The target is the NIF system FeS cluster assembly NifU N-terminal domain-containing protein from an Acidobacteriota bacterium.

Target sequence: MNQYSETFLDHYRRPRNLGDLVDSDAVAIVHNEICGDVLRVAIAVEPDTEAERRRIIAIRFKAYGCAATIAVASVISEMVVGTRVADIDRIDDDDVVAALDGLPAGRIHAVVLGRAALREAIAQLS

Starting nanobody, numbered sequentially along the chain: EVQLVESGGGLVQAGGSLRLSCVASGITIAGHWMAWYRQPPGNERDWVATISDDTIKYADSVKGRFTVSRDNAKNTLYLQMNSLEPEDTATYYCWDEYNKIWGQGTLVTVSS

Backbone model:
């Protein structure tokens, strides 16, 4: 049965950090070429801080896609604030699924897309 | 003139509480990502907490003891600090991500 948790539905119905981030430090747009989902992530990092120690301090996203893409982007946006850019890969697929209190196996592509968008944004930081 | 001004710092005994304010003038903070930082004597500035309309996050060292909030009508960011420890001694700064500006800081000293 492909039921979504109440936590998932909360993130889908009331997505956190939706929108634009003015004068962001990096922006990435990623596409799932098979299903057509699109995710845009903008981040800002701590000012005046060494590259290795910089934390993500602000984030916004826009998504065009299924409910899973929206809910995943919403929860990732909350999880990454305060995380050092060097430590971002410590947040894995299972952590995202757990933060949503489960996700149907057929929707894991949304997690892959969300983490890819974040990695691409971080890669653009100088 | 655009500025952030912190206040509410002072000397307090361990276990005590303080409430810091950061009043913005010349800008509106509604909708912005805002943060509190602190700089202990002789050390680098450390992140304390971040707030947006949708997200509140704390450094592990203050989680459960500090609460960040804001009042958009007063254009003011707050930091409620409870159960203060000597290790919380620092100059506390607010930061507005949108405008990329810091406040001037307010000193908190926690004595044992």
């Amino acid at each position: 049965m492909n039921q979504y948790s109440e936590t998932f539905l909360d993130h889908y119905r009331r997505p956190r950090n939706l929108g634009d981030l003015v004068d962001s430090d990096a922006v990435a747009i990623v596409h799932n070429e098979i299903c057509g989902d699109v995710l845009r992530v903008a981040i800002a990092v701590e000012p005046d801080t060494e590259a290795e120690r910089r934390r993500i301090i602000a984030i916004r996203f826009k998504a065009y896609g299924c409910a899973a893409t929206i809910a995943v982007a919403s929860v990732i946006s909350e999880m990454v604030v305060g995380t050092r850019v060097a430590d971002i890969d410590r947040i894995d697929d299972d952590d995202v699924v757990a933060a949503l209190d489960g996700l149907p196996a057929g929707r894991i592509h949304a997690v892959v897309l969300g983490r890819a968008a974040l990695r691409e944004a971080i890669a653009q930081l100088s | 003139e655009v500025q952030l001004v912190e206040s509410g710092g002072g000397l307090v005994q361990a276990g005590g509480s303080l409430r810091l304010s950061c009043v913005a003038s010349g800008i509106t903070i509604a909708g912005h990502w805002m943060a509190w930082y602190r700089q202990p004597p002789g050390n680098e500035r450390d992140w304390v907490a971040t707030i947006s309309d949708d997200t509140i996050k704390y450094a592990d060292s203050v989680k459960g003891r500090f609460t960040v909030s804001r009042d958009n009508a007063k254009n003011t960011l707050y930091l409620q600090m409870n159960s203060l420890e000597p290790e919380d001694t620092a100059t506390y700064y607010c930061w507005d991500e949108y405008n990329k500006i810091w406040g001037q800081g307010t000193l908190v000293t926690v004595s044992s």

Every structure here is a model, and every statement about binding is a prediction drawn from it, not a measurement.

## Y98F

Could Y98F cost the binder some of its grip on the target?

Result: Yes, the predicted grip loosens sharply.

In the starting design, our first incumbent, Y98 of CDR3 rests against target V22. Phenylalanine keeps the ring and drops only the hydroxyl, yet the variant cannot be placed reliably on the target. The lost group makes no evident hydrogen bond to the target, so the contacts leave this unexplained.

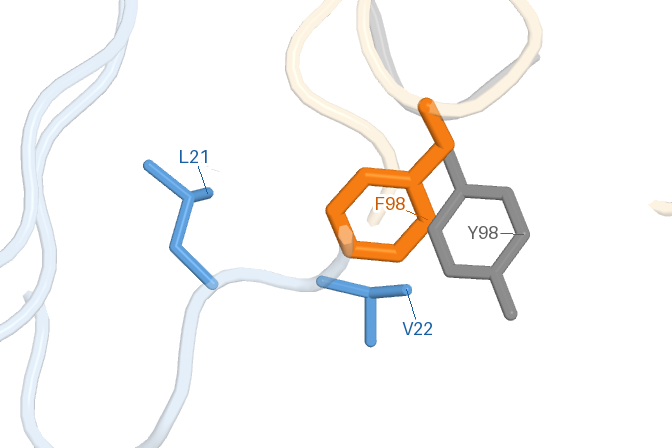
Y98F near target L21 and V22, overlaid on the earlier pose, with the old side chain gray, the new one orange and target residues blue. Throughout, dashed lines are the polar contacts of just the one model drawn; only those that persist from model to model count as bonds in the text.

## K57G and K100W

Would the variant with K57G and K100W hurt the binder's grip?

Result: Yes, it is predicted to weaken binding greatly.

K57 in CDR2 hydrogen-bonds to the backbone of target E78 and lies against target V81, while K100 in CDR3 only grazes target D23 and A44. No dependable binding mode remains. Glycine removes a useful side chain and tryptophan adds bulk beside an acidic residue, so either could be responsible.

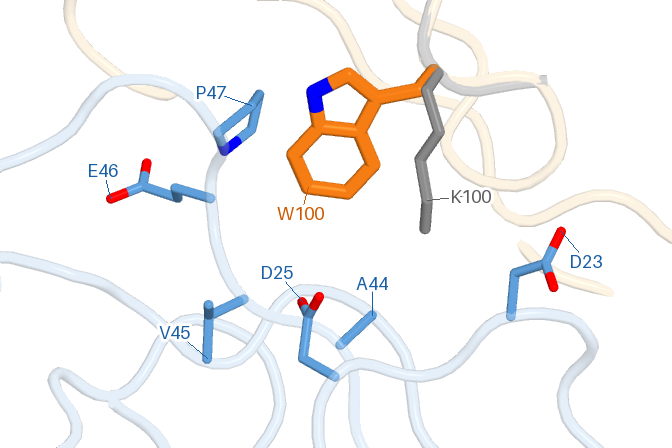
K100W overlaid on the earlier pose, near target D23, D25 and A44 to P47.

## K57I and E97L

What happens to affinity when K57I and E97L are introduced?

Result: Predicted affinity falls steeply.

Isoleucine cannot supply the side-chain hydrogen bond that binder K57 offers the target backbone. Leucine might seem suited to target A44 and A58, which E97 of CDR3 touches, but the modelled complex becomes uncertain. Losing a polar group at either site may be the cost.

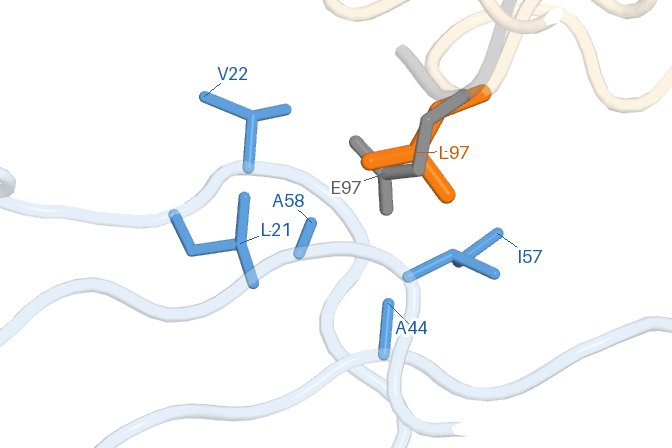
E97L among target L21, V22, A44, I57 and A58.

## T50Y

Is binding enhanced by the T50Y variant?

Result: No, predicted binding is greatly diminished.

T50 in CDR2 sits against target I57 and V81. With tyrosine there, the binder finds no convincing position. A small, branched side chain probably fits this hydrophobic spot, where a large ring would crowd the two surfaces.

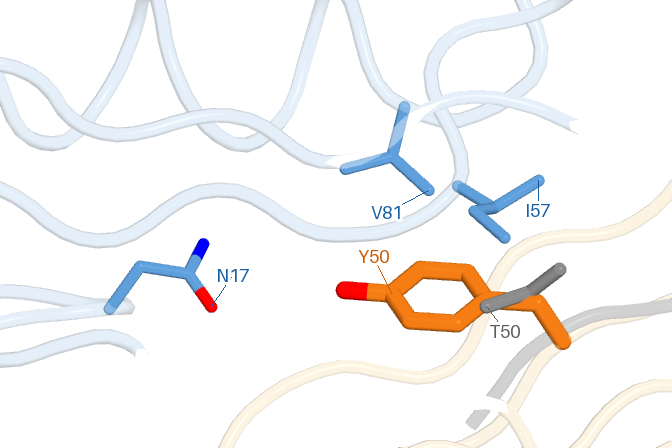
T50Y with target N17, I57 and V81.

## S52Q and Y98H

Is the variant with S52Q and Y98H worth pursuing?

Result: No, it is predicted to bind far worse.

S52 in CDR2 hydrogen-bonds to target N17, and binder Y98 covers target V22. Glutamine may be too long to reproduce serine's bond, and histidine offers a smaller, more polar ring. The variant has no reliable fit, and the two effects cannot be separated.

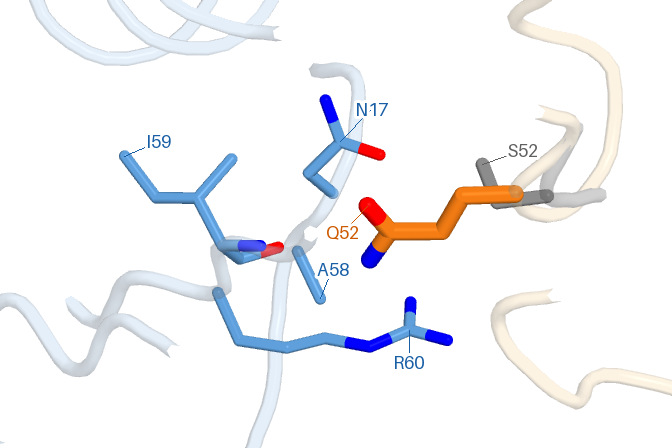
S52Q overlaid on the earlier pose, near target N17, A58, I59 and R60.

## A30S and Y98K

Is the pairing of A30S and Y98K expected to raise or reduce affinity?

Result: It is expected to raise it greatly, and this variant becomes the incumbent.

Position 30 in CDR1 has no lasting target contact before or after, and K98 gives up tyrosine's contact with target V22. The gains appear elsewhere: binder W33 hydrogen-bonds to the backbone of target I59, and binder T55 meets target E78. The loops may settle differently, or lysine may suit the acidic neighborhood of target D23 and D25. Neither substitution can claim the credit alone.

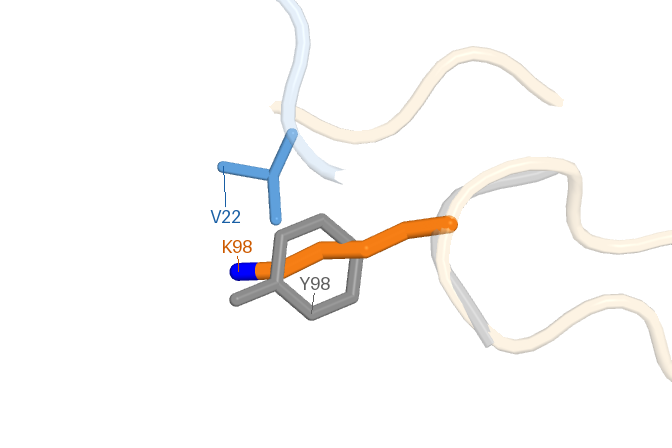
Y98K beside target V22.

## T55K and W95L

Could T55K with W95L cost the binder some of its grip?

Result: Yes, the modelled grip becomes much looser.

T55 in CDR2 hydrogen-bonds to target N17 and touches target E78, while W95 in CDR3 lies against target P47 and I57. The variant's placement is uncertain. Lysine could in principle pair with the glutamate, but probably sacrifices the short hydrogen bond, and leucine covers less hydrophobic surface than tryptophan.

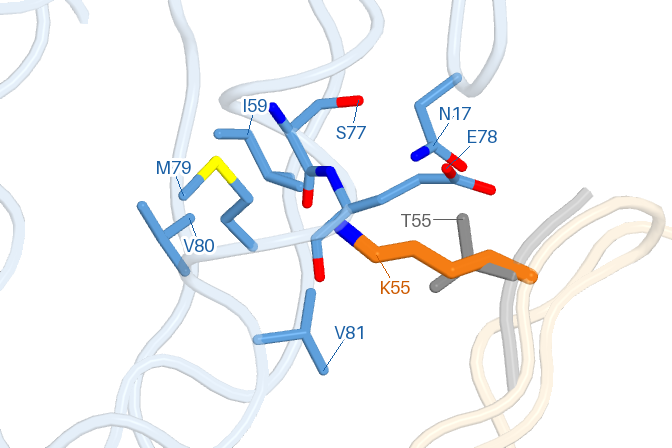
T55K overlaid on the earlier pose, near target N17, I59 and S77 to V81.

## W33N and E97Y

Would the variant with W33N and E97Y hurt the binder's grip?

Result: Yes, binding should be much weaker, by prediction.

W33 in CDR1 spans target N17, A58, I59 and V81 and bonds to the I59 backbone. Asparagine would leave much of that patch uncovered, while tyrosine may crowd the space binder E97 occupies beside target A44 and A58. Together they yield no trustworthy complex.

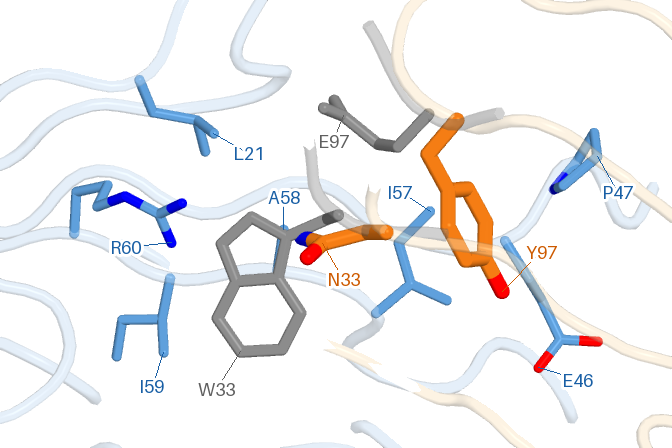
W33N and E97Y with target L21, E46, P47 and I57 to R60.

## S52L and T55S

What happens to affinity when S52L and T55S are introduced?

Result: Computed affinity drops a long way.

Both CDR2 residues hydrogen-bond to target N17. Leucine cannot make that bond, and serine at 55 keeps the hydroxyl but loses threonine's methyl group. The binder no longer docks convincingly, plausibly because its hold on the asparagine is disturbed.

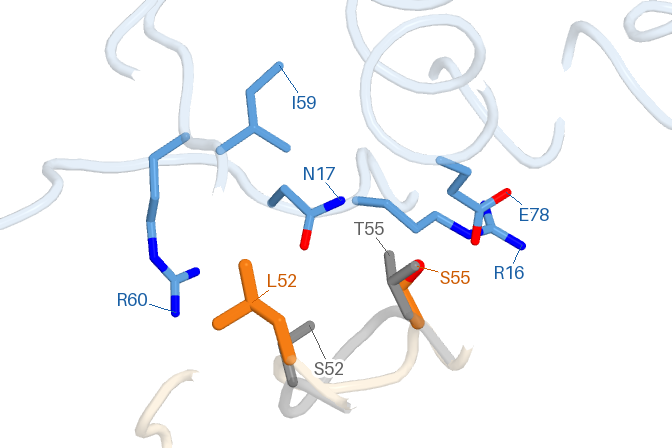
S52L and T55S overlaid on the earlier pose, near target R16, N17, I59, R60 and E78.

## D54K

Is binding enhanced by the D54K variant?

Result: No, predicted binding is diminished.

D54 in CDR2 lies against target R16 and hydrogen-bonds to the backbone of target N17. Lysine loses both contacts and merely brushes target E78, although binder T55 gains a hydrogen bond to that glutamate. A short acidic side chain likely suits this spot beside an arginine better than a long positive one.

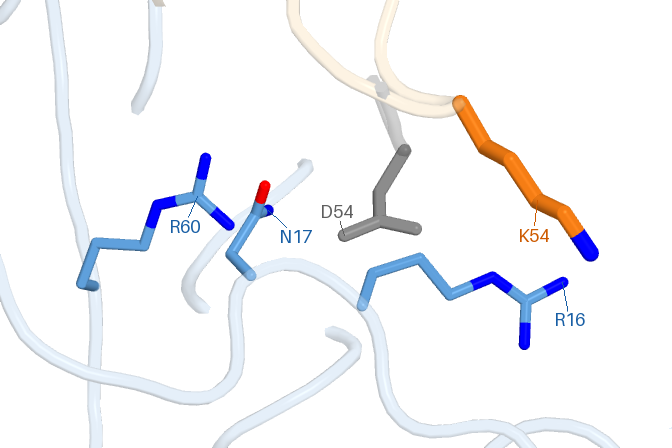
D54K near target R16, N17 and R60.

## E97Q

Is the E97Q variant worth pursuing?

Result: Yes, it is predicted to bind better, and it becomes the incumbent.

Glutamine keeps glutamate's contacts with target A44 and A58, adds target L21, and hydrogen-bonds to the backbone of target V22 and D23. Its neighbors engage too: binder K98 reaches target V22, and binder K100 meets target D23 and forms a salt bridge with target D25. The amide can donate hydrogen bonds where a carboxylate cannot, and removing a negative charge probably helps CDR3 approach this acidic stretch.

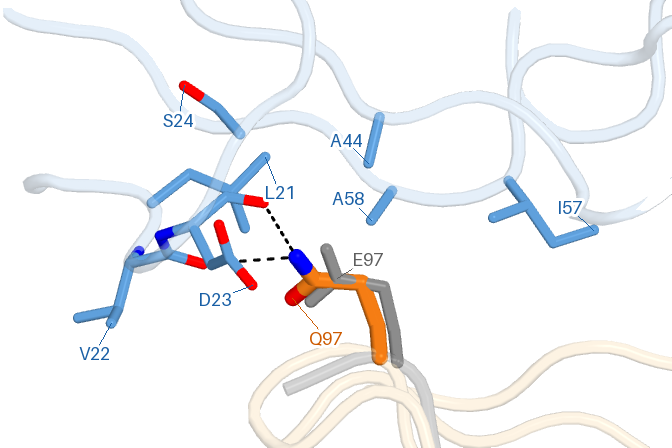
E97Q among target L21 to S24, A44, I57 and A58.

## T55D

Is T55D expected to raise or reduce affinity?

Result: It is expected to reduce it severely.

Binder T55 hydrogen-bonds to target N17, and with aspartate the modelled binding mode becomes unreliable. The new carboxylate cannot donate a hydrogen bond as the hydroxyl can, and may be repelled by nearby target E78.

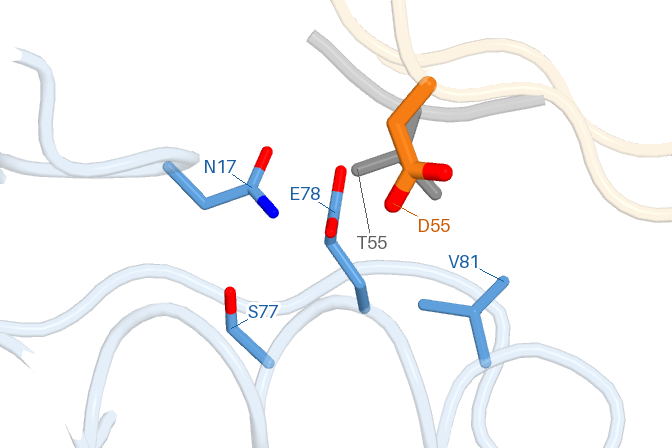
T55D overlaid on the earlier pose, near target N17, S77, E78 and V81.

## D54N and K98Y

Could D54N with K98Y cost the binder some of its grip?

Result: Yes, the predicted grip slackens greatly.

Binder N54 preserves aspartate's contacts with target R16 and the N17 backbone, and binder Y98 touches target V22 just as lysine does. The contacts therefore do not explain the loss. Charge might: the variant removes a negative charge beside a target arginine and a positive one near the target's aspartates.

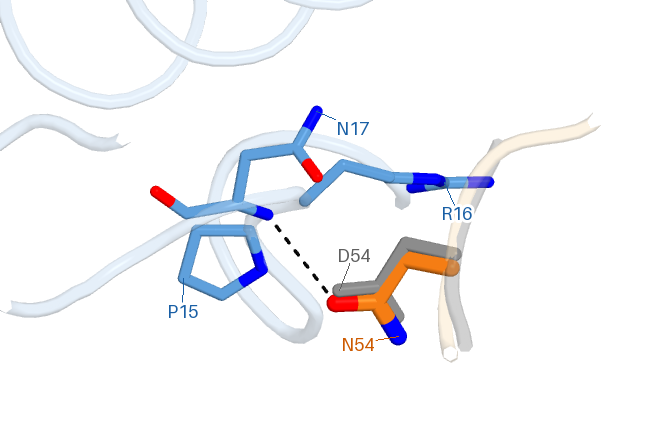
D54N beside target P15, R16 and N17.

## D54T and W95R

Would the variant with D54T and W95R hurt the binder's grip?

Result: Yes, it would weaken predicted binding a great deal.

Threonine removes the binder's negative charge beside target R16. Arginine puts a charged group where tryptophan's broad ring meets the nonpolar target P47 and I57. Either could account for the absence of a credible complex.

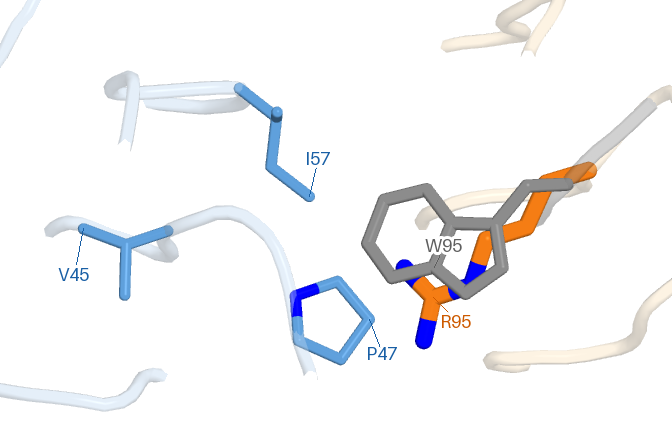
W95R with target V45, P47 and I57.

## G31N

What happens to affinity when G31N is introduced?

Result: Predicted affinity holds about steady, so the incumbent stays.

G31 in CDR1 hydrogen-bonds to target R60 through its own backbone, and N31 does the same. Because that bond needs no side chain, asparagine appears to be tolerated without adding anything.

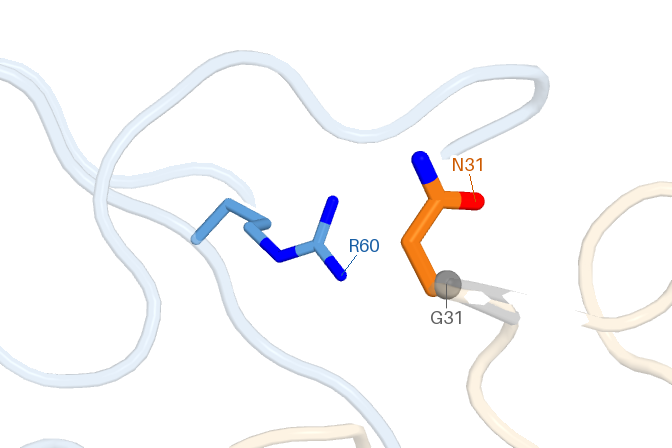
G31N beside target R60.

## Q97H and K98Y

Is binding enhanced by the variant with Q97H and K98Y?

Result: No, modelled binding is sharply diminished.

Binder Q97 nestles against target L21, A44 and A58 and bonds to the backbone of target V22 and D23. Histidine's rigid ring may not reproduce that geometry, and tyrosine again removes the charge from binder K98, which rests on target V22. No secure placement emerges, and the blame cannot be divided.

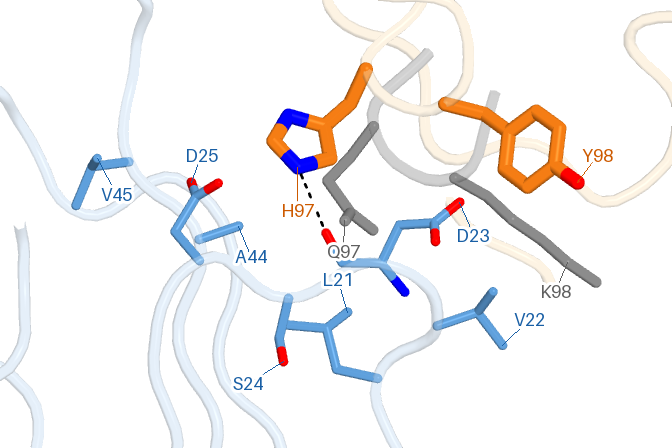
Q97H and K98Y with target L21 to D25, A44 and V45.

## W33F and K98R

Is the variant with W33F and K98R worth pursuing?

Result: Yes, it is predicted to bind better, and it takes over as the incumbent.

Binder F33 keeps target A58 and I59, trades target N17 and V81 for L21 and R60, and loses tryptophan's backbone hydrogen bond. R98 retains the positive charge and the contact with target V22. Meanwhile binder T55 touches target V81, and binder K57 bonds to that valine's backbone. The smaller ring may let CDR2 settle closer, though arginine could equally contribute to the gain.

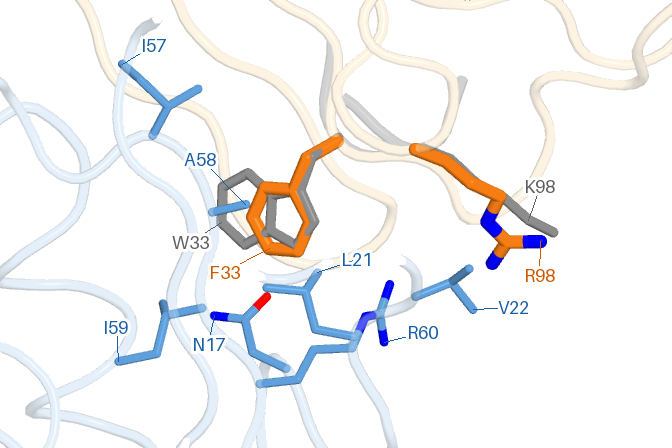
W33F and K98R among target N17, L21, V22 and I57 to R60.

## What this target wants

The best design carries A30S, W33F, E97Q and Y98R relative to the start. It is predicted to bind far better, and its interface is modelled with confidence.

Final sequence: EVQLVESGGGLVQAGGSLRLSCVASGITISGHFMAWYRQPPGNERDWVATISDDTIKYADSVKGRFTVSRDNAKNTLYLQMNSLEPEDTATYYCWDQRNKIWGQGTLVTVSS

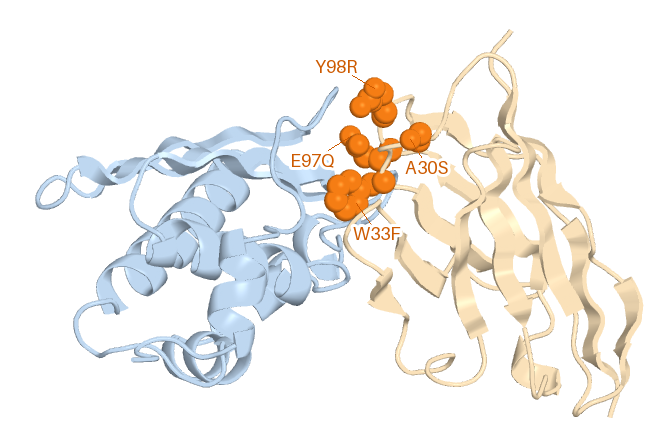
The final complex, with the target pale blue, the binder pale orange and side chains that differ from the start as orange spheres.

The predictions favor hydrophobic cover for the target's I57 to I59 strand and neighboring P47 and V81. The binder supplies this with aromatic F33 and W95 and compact T50. Its framework, never varied here, contributes as well: W47 lies against target R55, I57 and G82, W102 meets target P47, Y37 bonds to target E46, and E44 pairs with target R53.

In CDR2, they favor short polar side chains: S52 and T55 for target N17, and acidic D54 beside target R16. Binder K57 reaches the backbone of target E78, M79 and V81.

In CDR3, they favor a neutral amide at 97 for the backbone of target V22 and D23, the one gain traced to a single substitution. Positive residues at 98 and 100 appear to suit the same acidic region, although the evidence comes from paired substitutions and modelled contacts.

The predictions argue against a bulky ring at binder position 50, lysine at 54, aspartate at 55 and phenylalanine at 98. Less directly, they discourage replacing S52, K57 or W95, or putting a ring at 97, since every variant that does so is predicted to bind far worse, though each also carries a second substitution.